# Side-chain substitutions in a minibinder against a GNAT-family protein

The target, a predicted GNAT-family N-acyltransferase from *Pedobacter antarcticus*: MEILQVNKARTKEELETVFAIRNQIFAGEQGSPAAMESSDDNDAVHYIALMDNNPCGACRWRKTEDGYKLEQFAVLPEFRNKRVGQALLAAALADIPQNSELIYLNAQADAVGLYARFGFAIEGDLFEEDGIQQYRMVKV

The starting 66-residue minibinder: QEFEDLDDREFIALIAFAFVFREILNGEIDEEEGRQRLRSAFRKLGADSFIENFEELFAEFMREAQ

This is the structural model for those sequences.
Amino acid sequence: MEILQVNKARTKEELETVFAIRNQIFAGEQGSPAAMESSDDNDAVHYIALMDNNPCGACRWRKTEDGYKLEQFAVLPEFRNKRVGQALLAAALADIPQNSELIYLNAQADAVGLYARFGFAIEGDLFEEDGIQQYRMVKV
Amino acid sequence: QEFEDLDDREFIALIAFAFVFREILNGEIDEEEGRQRLRSAFRKLGADSFIENFEELFAEFMREAQ
């Protein structure tokens, strides 16, 4: 049985691993420039998923004007369909400050089903950001 | 359909539990804050049914960790 865990990424090495996973998925696989390290990363809390101590996924959240934005979910192809995305979401939701602030994300159309299973609902119409069509989804 | 949802909820509840417990052991949060975060997480993840049971499990884990 494989052991899946999620940690908050804190050290330089952990963060470099997060950025490498993100870069492979968004820049390499999807052609998205939004995956590149930016100043928003300094204001974010990052998570790394490990399967049998092998890094396999990452995500982050940051405080925005609207509340807490979950973003940059990335799972390496070899580790897909093993609940890594669910585990990242579970850890992030457990770590976000307990208050009445909104929790939200922007989902590509093929990821809407995943977030809907965990109580996120579409808010508003399809939009485009950085060339990617998405729906805003809010935790209800 | 609901039975399958409960399986997913058990999984994510265990992940959330393990994450918070590790943060306590690392000294990043204290035990009381950990309990509050788990209650909130179980609500956010649709795992409310685990809230009462996790208190007993949490106390047991804290005793074993000494």
């Amino acid at each position: 049985m494989e052991i899946l865990q999620v940690n908050k990424a804190r050290t330089k090495e952990e963060l470099e691993t997060v950025f490498a996973i993100r870069n492979q998925i968004f820049a390499g696989e999807q052609g998205s420039p939004a995956a590149m390290e930016s100043s928003d990363d300094n204001d974010a809390v990052h998570y790394i998923a490990l399967m049998d101590n092998n890094p396999c996924g990452a995500c982050r959240w940051r405080k925005t004007e609207d509340g807490y934005k979950l973003e940059q979910f990335a799972v390496l192809p070899e580790f897909r369909n093993k609940r890594v995305g669910q585990a990242l979401l579970a850890a992030a939701l457990a770590d976000i400050p307990q208050n009445s602030e909104l929790i939200y994300l922007n989902a590509q159309a093929d990821a809407v089903g995943l977030y809907a299973r965990f109580g996120f609902a579409i808010e508003g119409d399809l939009f485009e950001e950085d060339g990617i069509q998405q729906y805003r989804m809010v935790k209800v | 359909q609901e039975f399958e949802d409960l399986d997913d909820r058990e999984f994510i509840a265990l992940i959330a539990f393990a994450f918070v417990f590790r943060e306590i052991l690392n000294g990043e949060i204290d035990e009381e804050e950990g309990r509050q975060r788990l209650r909130s997480a179980f609500r956010k993840l649709g795992a409310d049914s685990f809230i009462e049971n996790f208190e007993e499990l949490f106390a047991e884990f804290m005793r074993e960790a000494q």

The site on the target combines a largely nonpolar helical surface (Ala87, Ala90, Ala91, Leu93, Ala94, Phe118) with a strand running from Leu4 to Lys8. Its Arg10, Arg83 and Arg117 supply positive charge. The binder meets this site with its first two helices and the loop between them.

None of these binders has been made or tested; all structures and outcomes are computed.

## 1. Tryptophan in place of Phe11

Phe11, in the binder's first helix, rests against the target's Leu4, Arg83 and Ala87. Engineered into the starting design, tryptophan is predicted to loosen binding. It keeps Leu4 and Arg83 but loses Ala87, and binder residues 15, 44 and 45 also give up contacts. The larger ring probably disturbs the fit.

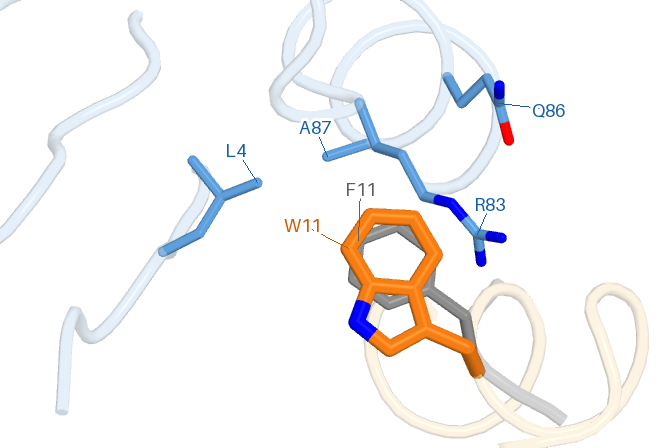
Tryptophan (orange) in place of Phe11 (gray), with target residues Leu4, Arg83, Gln86 and Ala87 (blue). Each close-up shows one of several predicted models, with close polar atoms joined by dashes; some don't hold up in repeat predictions, and the text doesn't count them.

## 2. Aspartate in place of Glu23

Farther along that helix, Glu23 forms salt bridges with the target's Lys8 and Arg10, close to its negatively charged Asp95. With aspartate here, predicted affinity falls sharply. No reliable binding arrangement emerges. Aspartate keeps the charge but is one methylene shorter, so reach may be what matters.

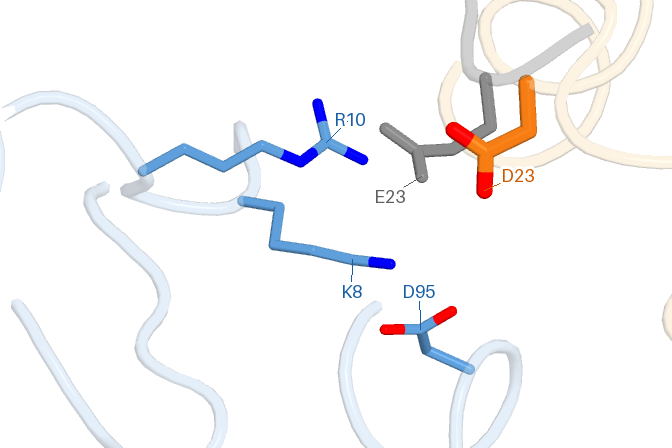
Aspartate in place of Glu23, with target Lys8, Arg10 and Asp95.

## 3. Alanine in place of Arg22

The binder's Arg22 hydrogen-bonds to the target's Asn7 and the backbone of its Val6. Under the alanine substitution, modelled affinity hardly moves, and the starting design is retained. Both bonds disappear, which suggests that they gain little over bonds to water.

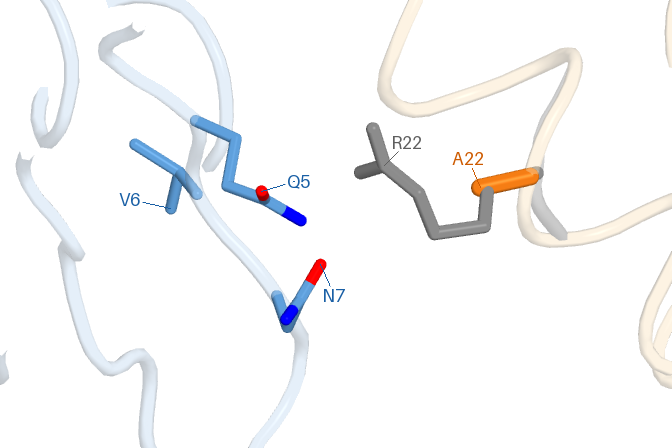
Alanine in place of Arg22, with target Gln5, Val6 and Asn7.

## 4. Phenylalanine in place of Ile15

Ile15, in the first helix, covers the target's Ala87 and Ala90. In the phenylalanine variant, predicted recognition is poorer. The ring keeps Ala87 and reaches the target's Leu4, Gln5 and Val6, but leaves Ala90, as does the binder's Leu45. New strand contacts apparently cannot make up for looser packing against the helix.

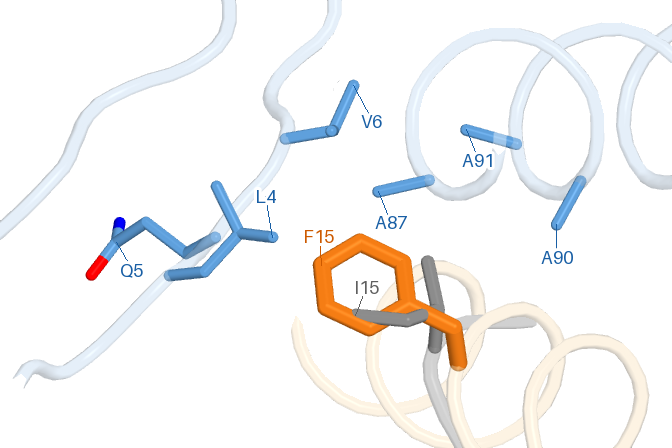
Phenylalanine in place of Ile15, with target Leu4, Gln5, Val6, Ala87 and Ala90.

## 5. Tryptophan in place of Phe19, tyrosine in place of Arg37, valine in place of Ala41

The binder's Phe19 lies among the target's Asn7, Lys8, Tyr47, Ala91 and Asp95. From the second helix, Arg37 pairs with target Asp95 and Ala41 touches target Ala94. The prediction for this variant is much weaker binding. The complex cannot be modelled with confidence. Crowding at positions 19 and 41 or the removed charge could be responsible, and these effects cannot be separated.

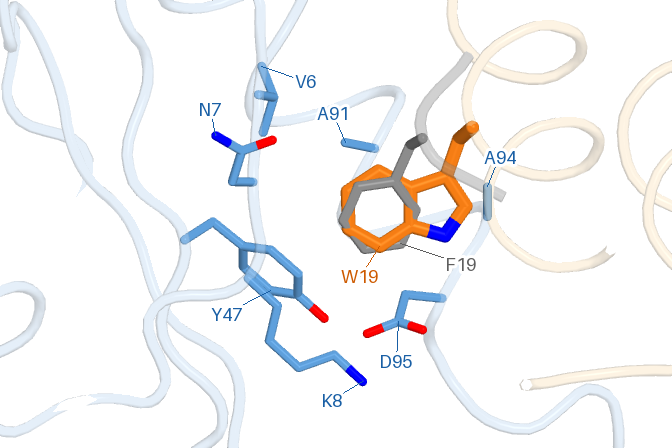
Tryptophan in place of Phe19, with target Asn7, Lys8, Tyr47, Ala91 and Asp95.

## 6. Leucine in place of Ala16

The binder's Ala16 only grazes the target's Ala90 and Ala94. Introducing leucine is expected to preserve binding, so the starting design stays. Leucine settles against Ala90, but the binder shifts. Its Phe3, Ile15 and Phe19 gain contacts while Phe11, Ile12 and Ile15 lose others, and the exchanges seem to cancel.

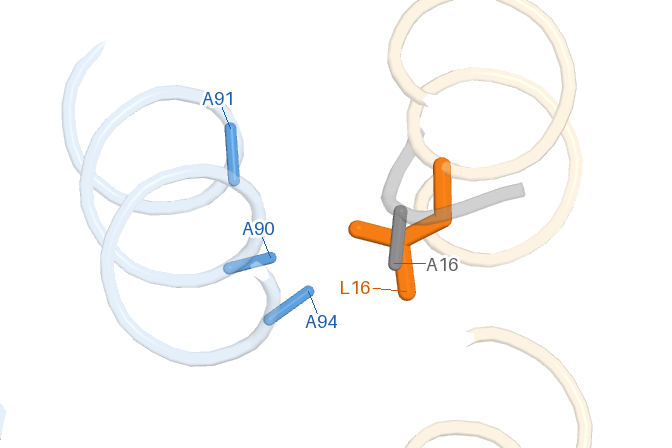
Leucine in place of Ala16, with target Ala90, Ala91 and Ala94.

## 7. Arginine in place of Lys44

Lys44, in the binder's second helix, lies against the target's Ile103 and hydrogen-bonds through its backbone to Lys139. With arginine, predicted affinity rises, and this becomes the best design so far. Arginine keeps those contacts, lies along the target's Leu93, Ile96 and Gln98, and hydrogen-bonds to the backbone of Leu93, Ile96 and Pro97. Its broad guanidinium group probably suits the carbonyls at this helix end better than lysine's amine does.

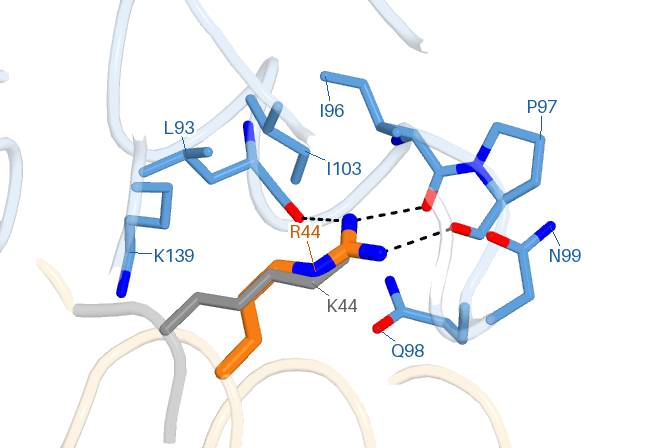
Arginine in place of Lys44, with target Leu93, Ile96, Pro97, Gln98, Ile103 and Lys139.

## 8. Phenylalanine in place of Ala16, histidine in place of Glu28, valine in place of Arg44

The binder's Ala16 skims target Ala90 and Ala94, its loop residue Glu28 pairs with target Arg10, and Arg44 makes the bonds just described. Under these substitutions, computed affinity drops steeply. Phe16 contacts both alanines and His28 hydrogen-bonds to Arg10, while Val44 merely brushes target Lys139. Losing arginine's network is a plausible cause, though it is not isolated.

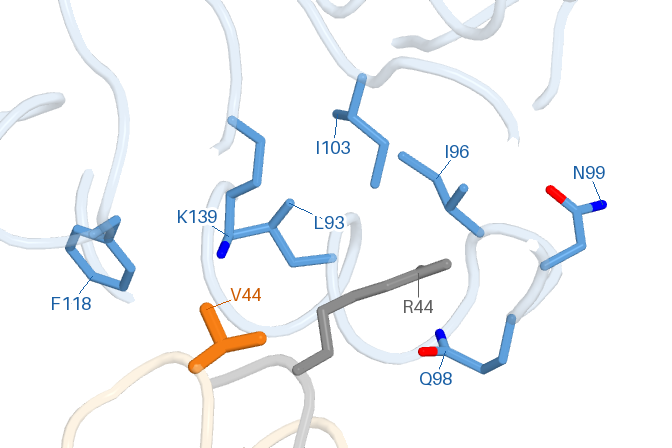
Valine in place of Arg44, with target Leu93, Ile96, Gln98, Ile103 and Lys139.

## 9. Glutamate in place of Phe19

The binder's Phe19 bridges the target's strand and helix, touching Tyr47, Ala91 and Asp95 among others. In the glutamate variant, predicted recognition is far poorer. No dependable model of the complex results. Removing the ring and setting a negative charge beside Asp95 are both likely to be costly.

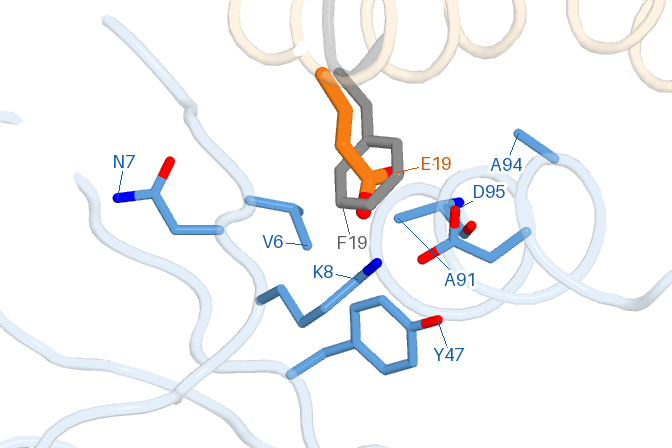
Glutamate in place of Phe19, with target Asn7, Lys8, Tyr47, Ala91 and Asp95.

## 10. Glutamine in place of Phe11, tyrosine in place of Ile12, aspartate in place of Glu23

In the best design so far, Phe11 contacts the target's Arg83 and Ala87, Ile12 its Ala90 and Phe118, and Glu23 its Arg10. The computed result is much weaker binding. Gln11 hydrogen-bonds to Arg83, Tyr12 trades Ala90 for target Gln86, and Asp23 has no lasting partner. Aspartate was damaging alone in variant 2, so the other substitutions cannot be judged here.

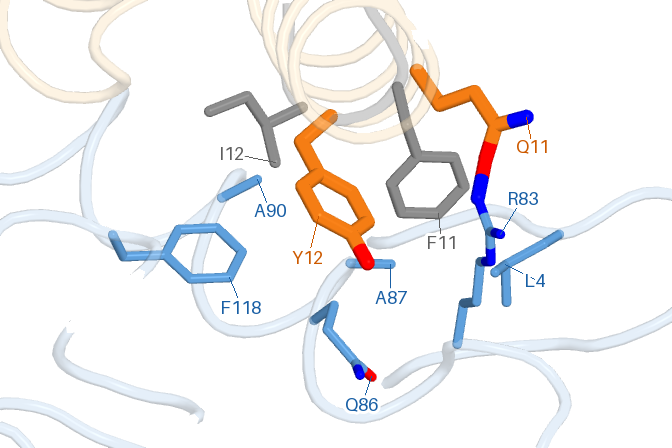
Tyrosine in place of Ile12 and glutamine in place of Phe11, with target Arg83, Gln86, Ala87, Ala90 and Phe118.

## 11. Valine in place of Ile12

The binder's Ile12 sits against the target's Ala90 and Phe118. Engineered into the best design so far, valine is predicted to tighten binding, and it is carried forward. It keeps both partners and adds target Gln86. The binder's Asp8 now hydrogen-bonds to Gln86, its Arg9 bonds to the backbone of target Arg117, and its Leu45 regains Ala90. The smaller side chain may let the helix seat more comfortably.

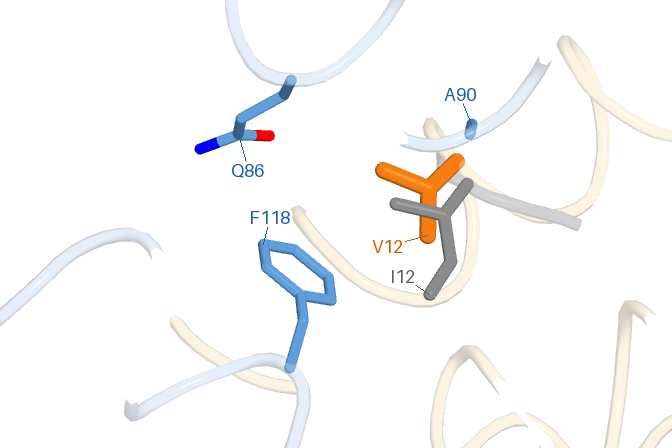
Valine in place of Ile12, with target Gln86, Ala90 and Phe118.

## 12. Alanine in place of Phe11

The binder's Phe11 spans the target's Leu4, Arg83 and Ala87. With alanine, predicted affinity falls a long way. The methyl group makes no persistent contact, and the binder's Ile15 loses target Ala90 while gaining Leu4. Taken with variant 1, this suggests a space well matched to a phenyl ring.

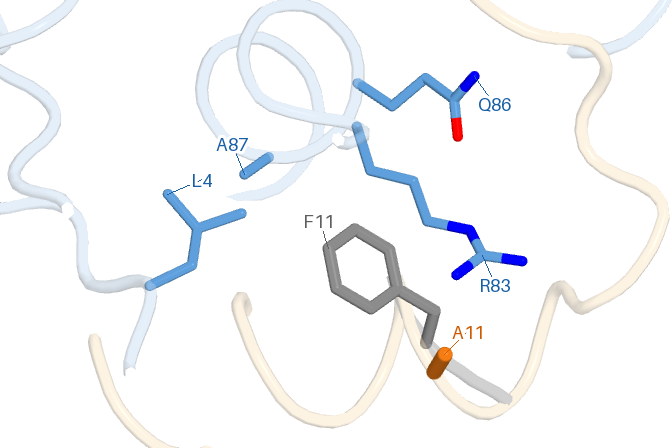
Alanine in place of Phe11, with target Leu4, Arg83, Gln86 and Ala87.

## 13. Glutamine in place of Arg9, tyrosine in place of Phe11, valine in place of Arg44

The binder's Arg9 bonds to the backbone of target Arg117, Phe11 retains its partners, and Arg44 holds the backbone around target Ile96. Under these substitutions, modelled affinity moves far downward. Gln9 loses its bond and Tyr11 keeps only target Arg83. Val44 touches target Phe118 and Lys139 but lacks arginine's hydrogen bonds. Any of these losses may contribute.

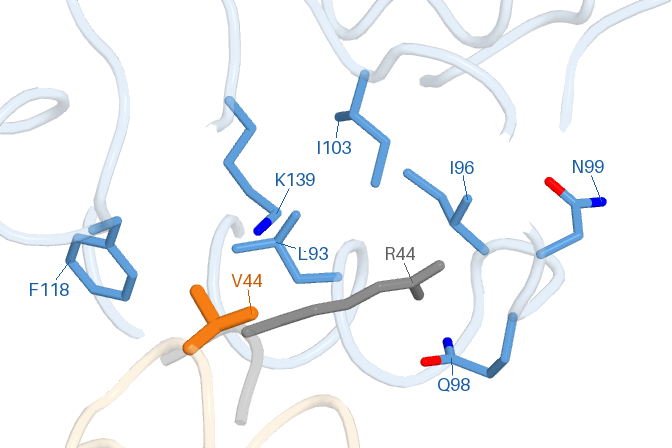
Valine in place of Arg44, with target Leu93, Ile96, Ile103, Phe118 and Lys139.

## 14. Histidine in place of Glu28, asparagine in place of Ser40, glutamate in place of Asp48

The binder's Glu28 forms a salt bridge with target Arg10, Ser40 hydrogen-bonds to target Gln98, and Asp48, in the third helix, has no steady partner. In this variant, predicted recognition is better, and all three substitutions are kept. His28 lies against Arg10 with a hydrogen bond, Asn40 touches Gln98 without one, and Glu48 remains unengaged. The binder's Glu23 also loses target Lys8. These contacts do not explain the gain, and no single substitution can be credited.

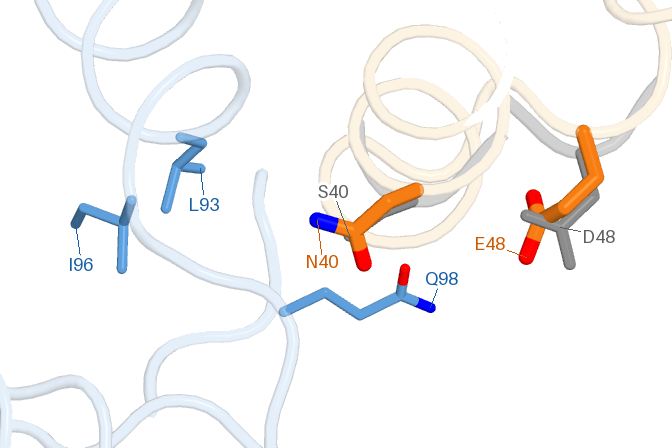
Asparagine in place of Ser40 and glutamate in place of Asp48, with target Leu93, Ile96 and Gln98.

## 15. Methionine in place of Phe3, asparagine in place of Val12, leucine in place of Phe61

The binder's Val12 touches target Ala90 and Phe118, while Phe3 and Phe61 make no regular contact. The prediction is essentially no difference, and the variant is not adopted. Asn12 keeps valine's partners and hydrogen-bonds to target Gln86. The backbone of Met3 bonds to target Arg83, Leu61 stays uninvolved, and the binder's Arg9 loses its bond. In this combination, at least, position 12 appears to accept a compact polar residue.

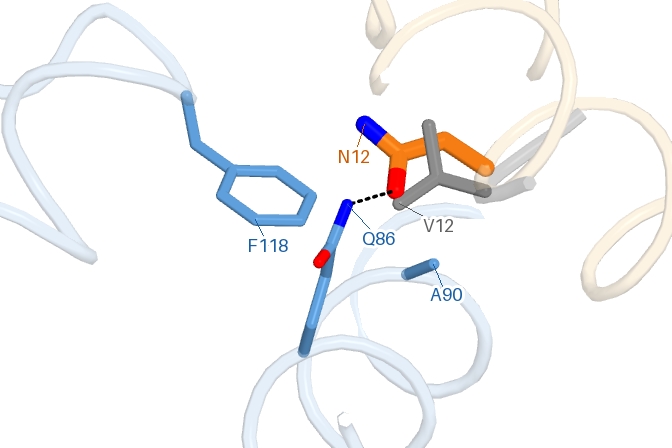
Asparagine in place of Val12, with target Gln86, Ala90 and Phe118.

## 16. Glutamate in place of Asp8

The binder's Asp8 forms salt bridges with the target's Arg83 and Arg117. Introducing glutamate is expected to leave binding much as it is, so aspartate stays. Glu8 keeps Arg117, gives up Arg83, hydrogen-bonds to target Gln86 and touches Phe118. The binder's Asp5 loses its own bridge to Arg117. Gains and losses seem to balance.

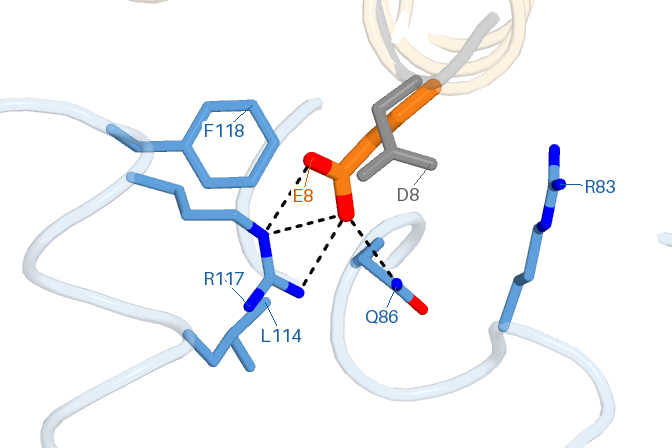
Glutamate in place of Asp8, with target Arg83, Gln86, Arg117 and Phe118.

## 17. Methionine in place of Phe3

Phe3, near the binder's amino terminus, has no lasting target contact. With methionine alone, predicted affinity holds steady, and the best design so far is unchanged. Met3 also finds no partner, probably because it lies at the margin of the interface.

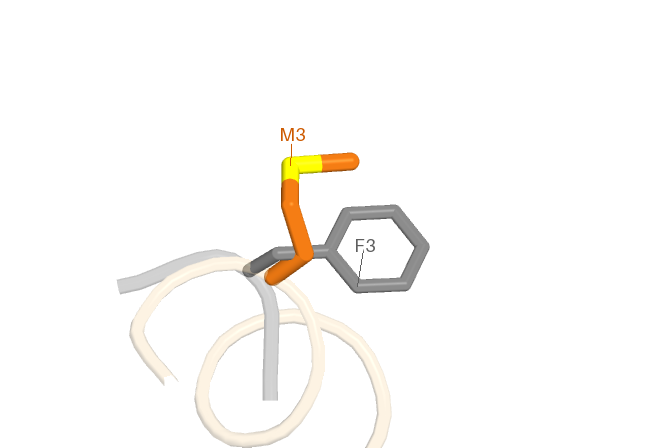
Methionine in place of Phe3, with no target residue near enough to be drawn.

## 18. Asparagine in place of Ala18

Ala18, in the binder's first helix, does not engage the target. Under the asparagine substitution, computed affinity scarcely moves, and alanine is retained. Asn18 is equally unengaged, suggesting that this position faces away from the site.

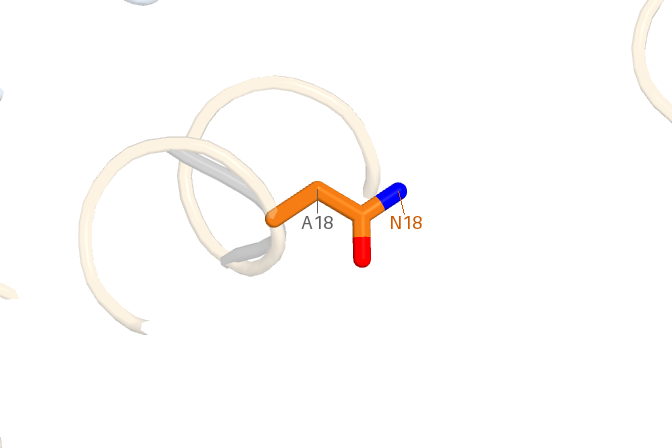
Asparagine in place of Ala18, with no target residue near enough to be drawn.

## What the predictions favor

The best design overall is variant 14, which carries Val12, His28, Asn40, Arg44 and Glu48. Its interface is modelled with confidence, and it is predicted to bind far better than the starting design.

Its sequence: QEFEDLDDREFVALIAFAFVFREILNGHIDEEEGRQRLRNAFRRLGAESFIENFEELFAEFMREAQ

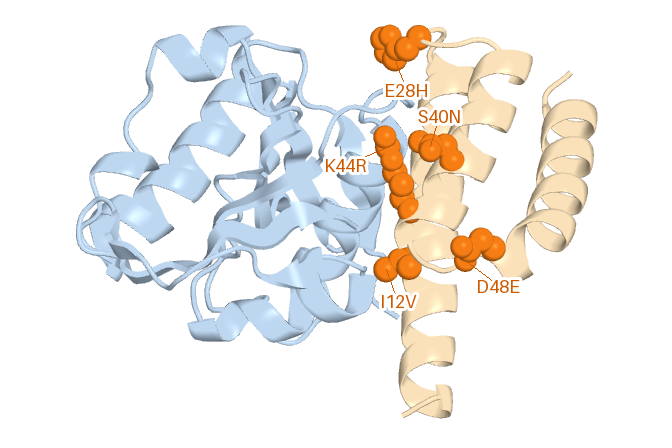
The final complex, with the target pale blue, the binder pale orange and side chains that differ from the start as orange spheres.

The predictions favor closely fitted nonpolar residues along the binder's first helix: phenylalanine at 11 against the target's Leu4, Arg83 and Ala87, compact valine at 12 against Ala90 and Phe118, isoleucine at 15 over Ala87 and Ala90, and phenylalanine at 19 beside Tyr47 and Ala91.

Around this core, they favor arginine at binder position 44, bonding to the target backbone from Leu93 to Pro97, and glutamate at 23, long enough to reach target Arg10. Either acidic residue serves at 8, near target Arg117. His28, Asn40 and Glu48 are supported only as a group, while positions 3, 16, 18 and 22 tolerate the single substitutions tried.

The changes to avoid, by these predictions, are tryptophan or alanine at 11, phenylalanine at 15, a negative charge at 19 and a shortened acid at 23. Valine at 44 is also suspect, although it appears only alongside other substitutions.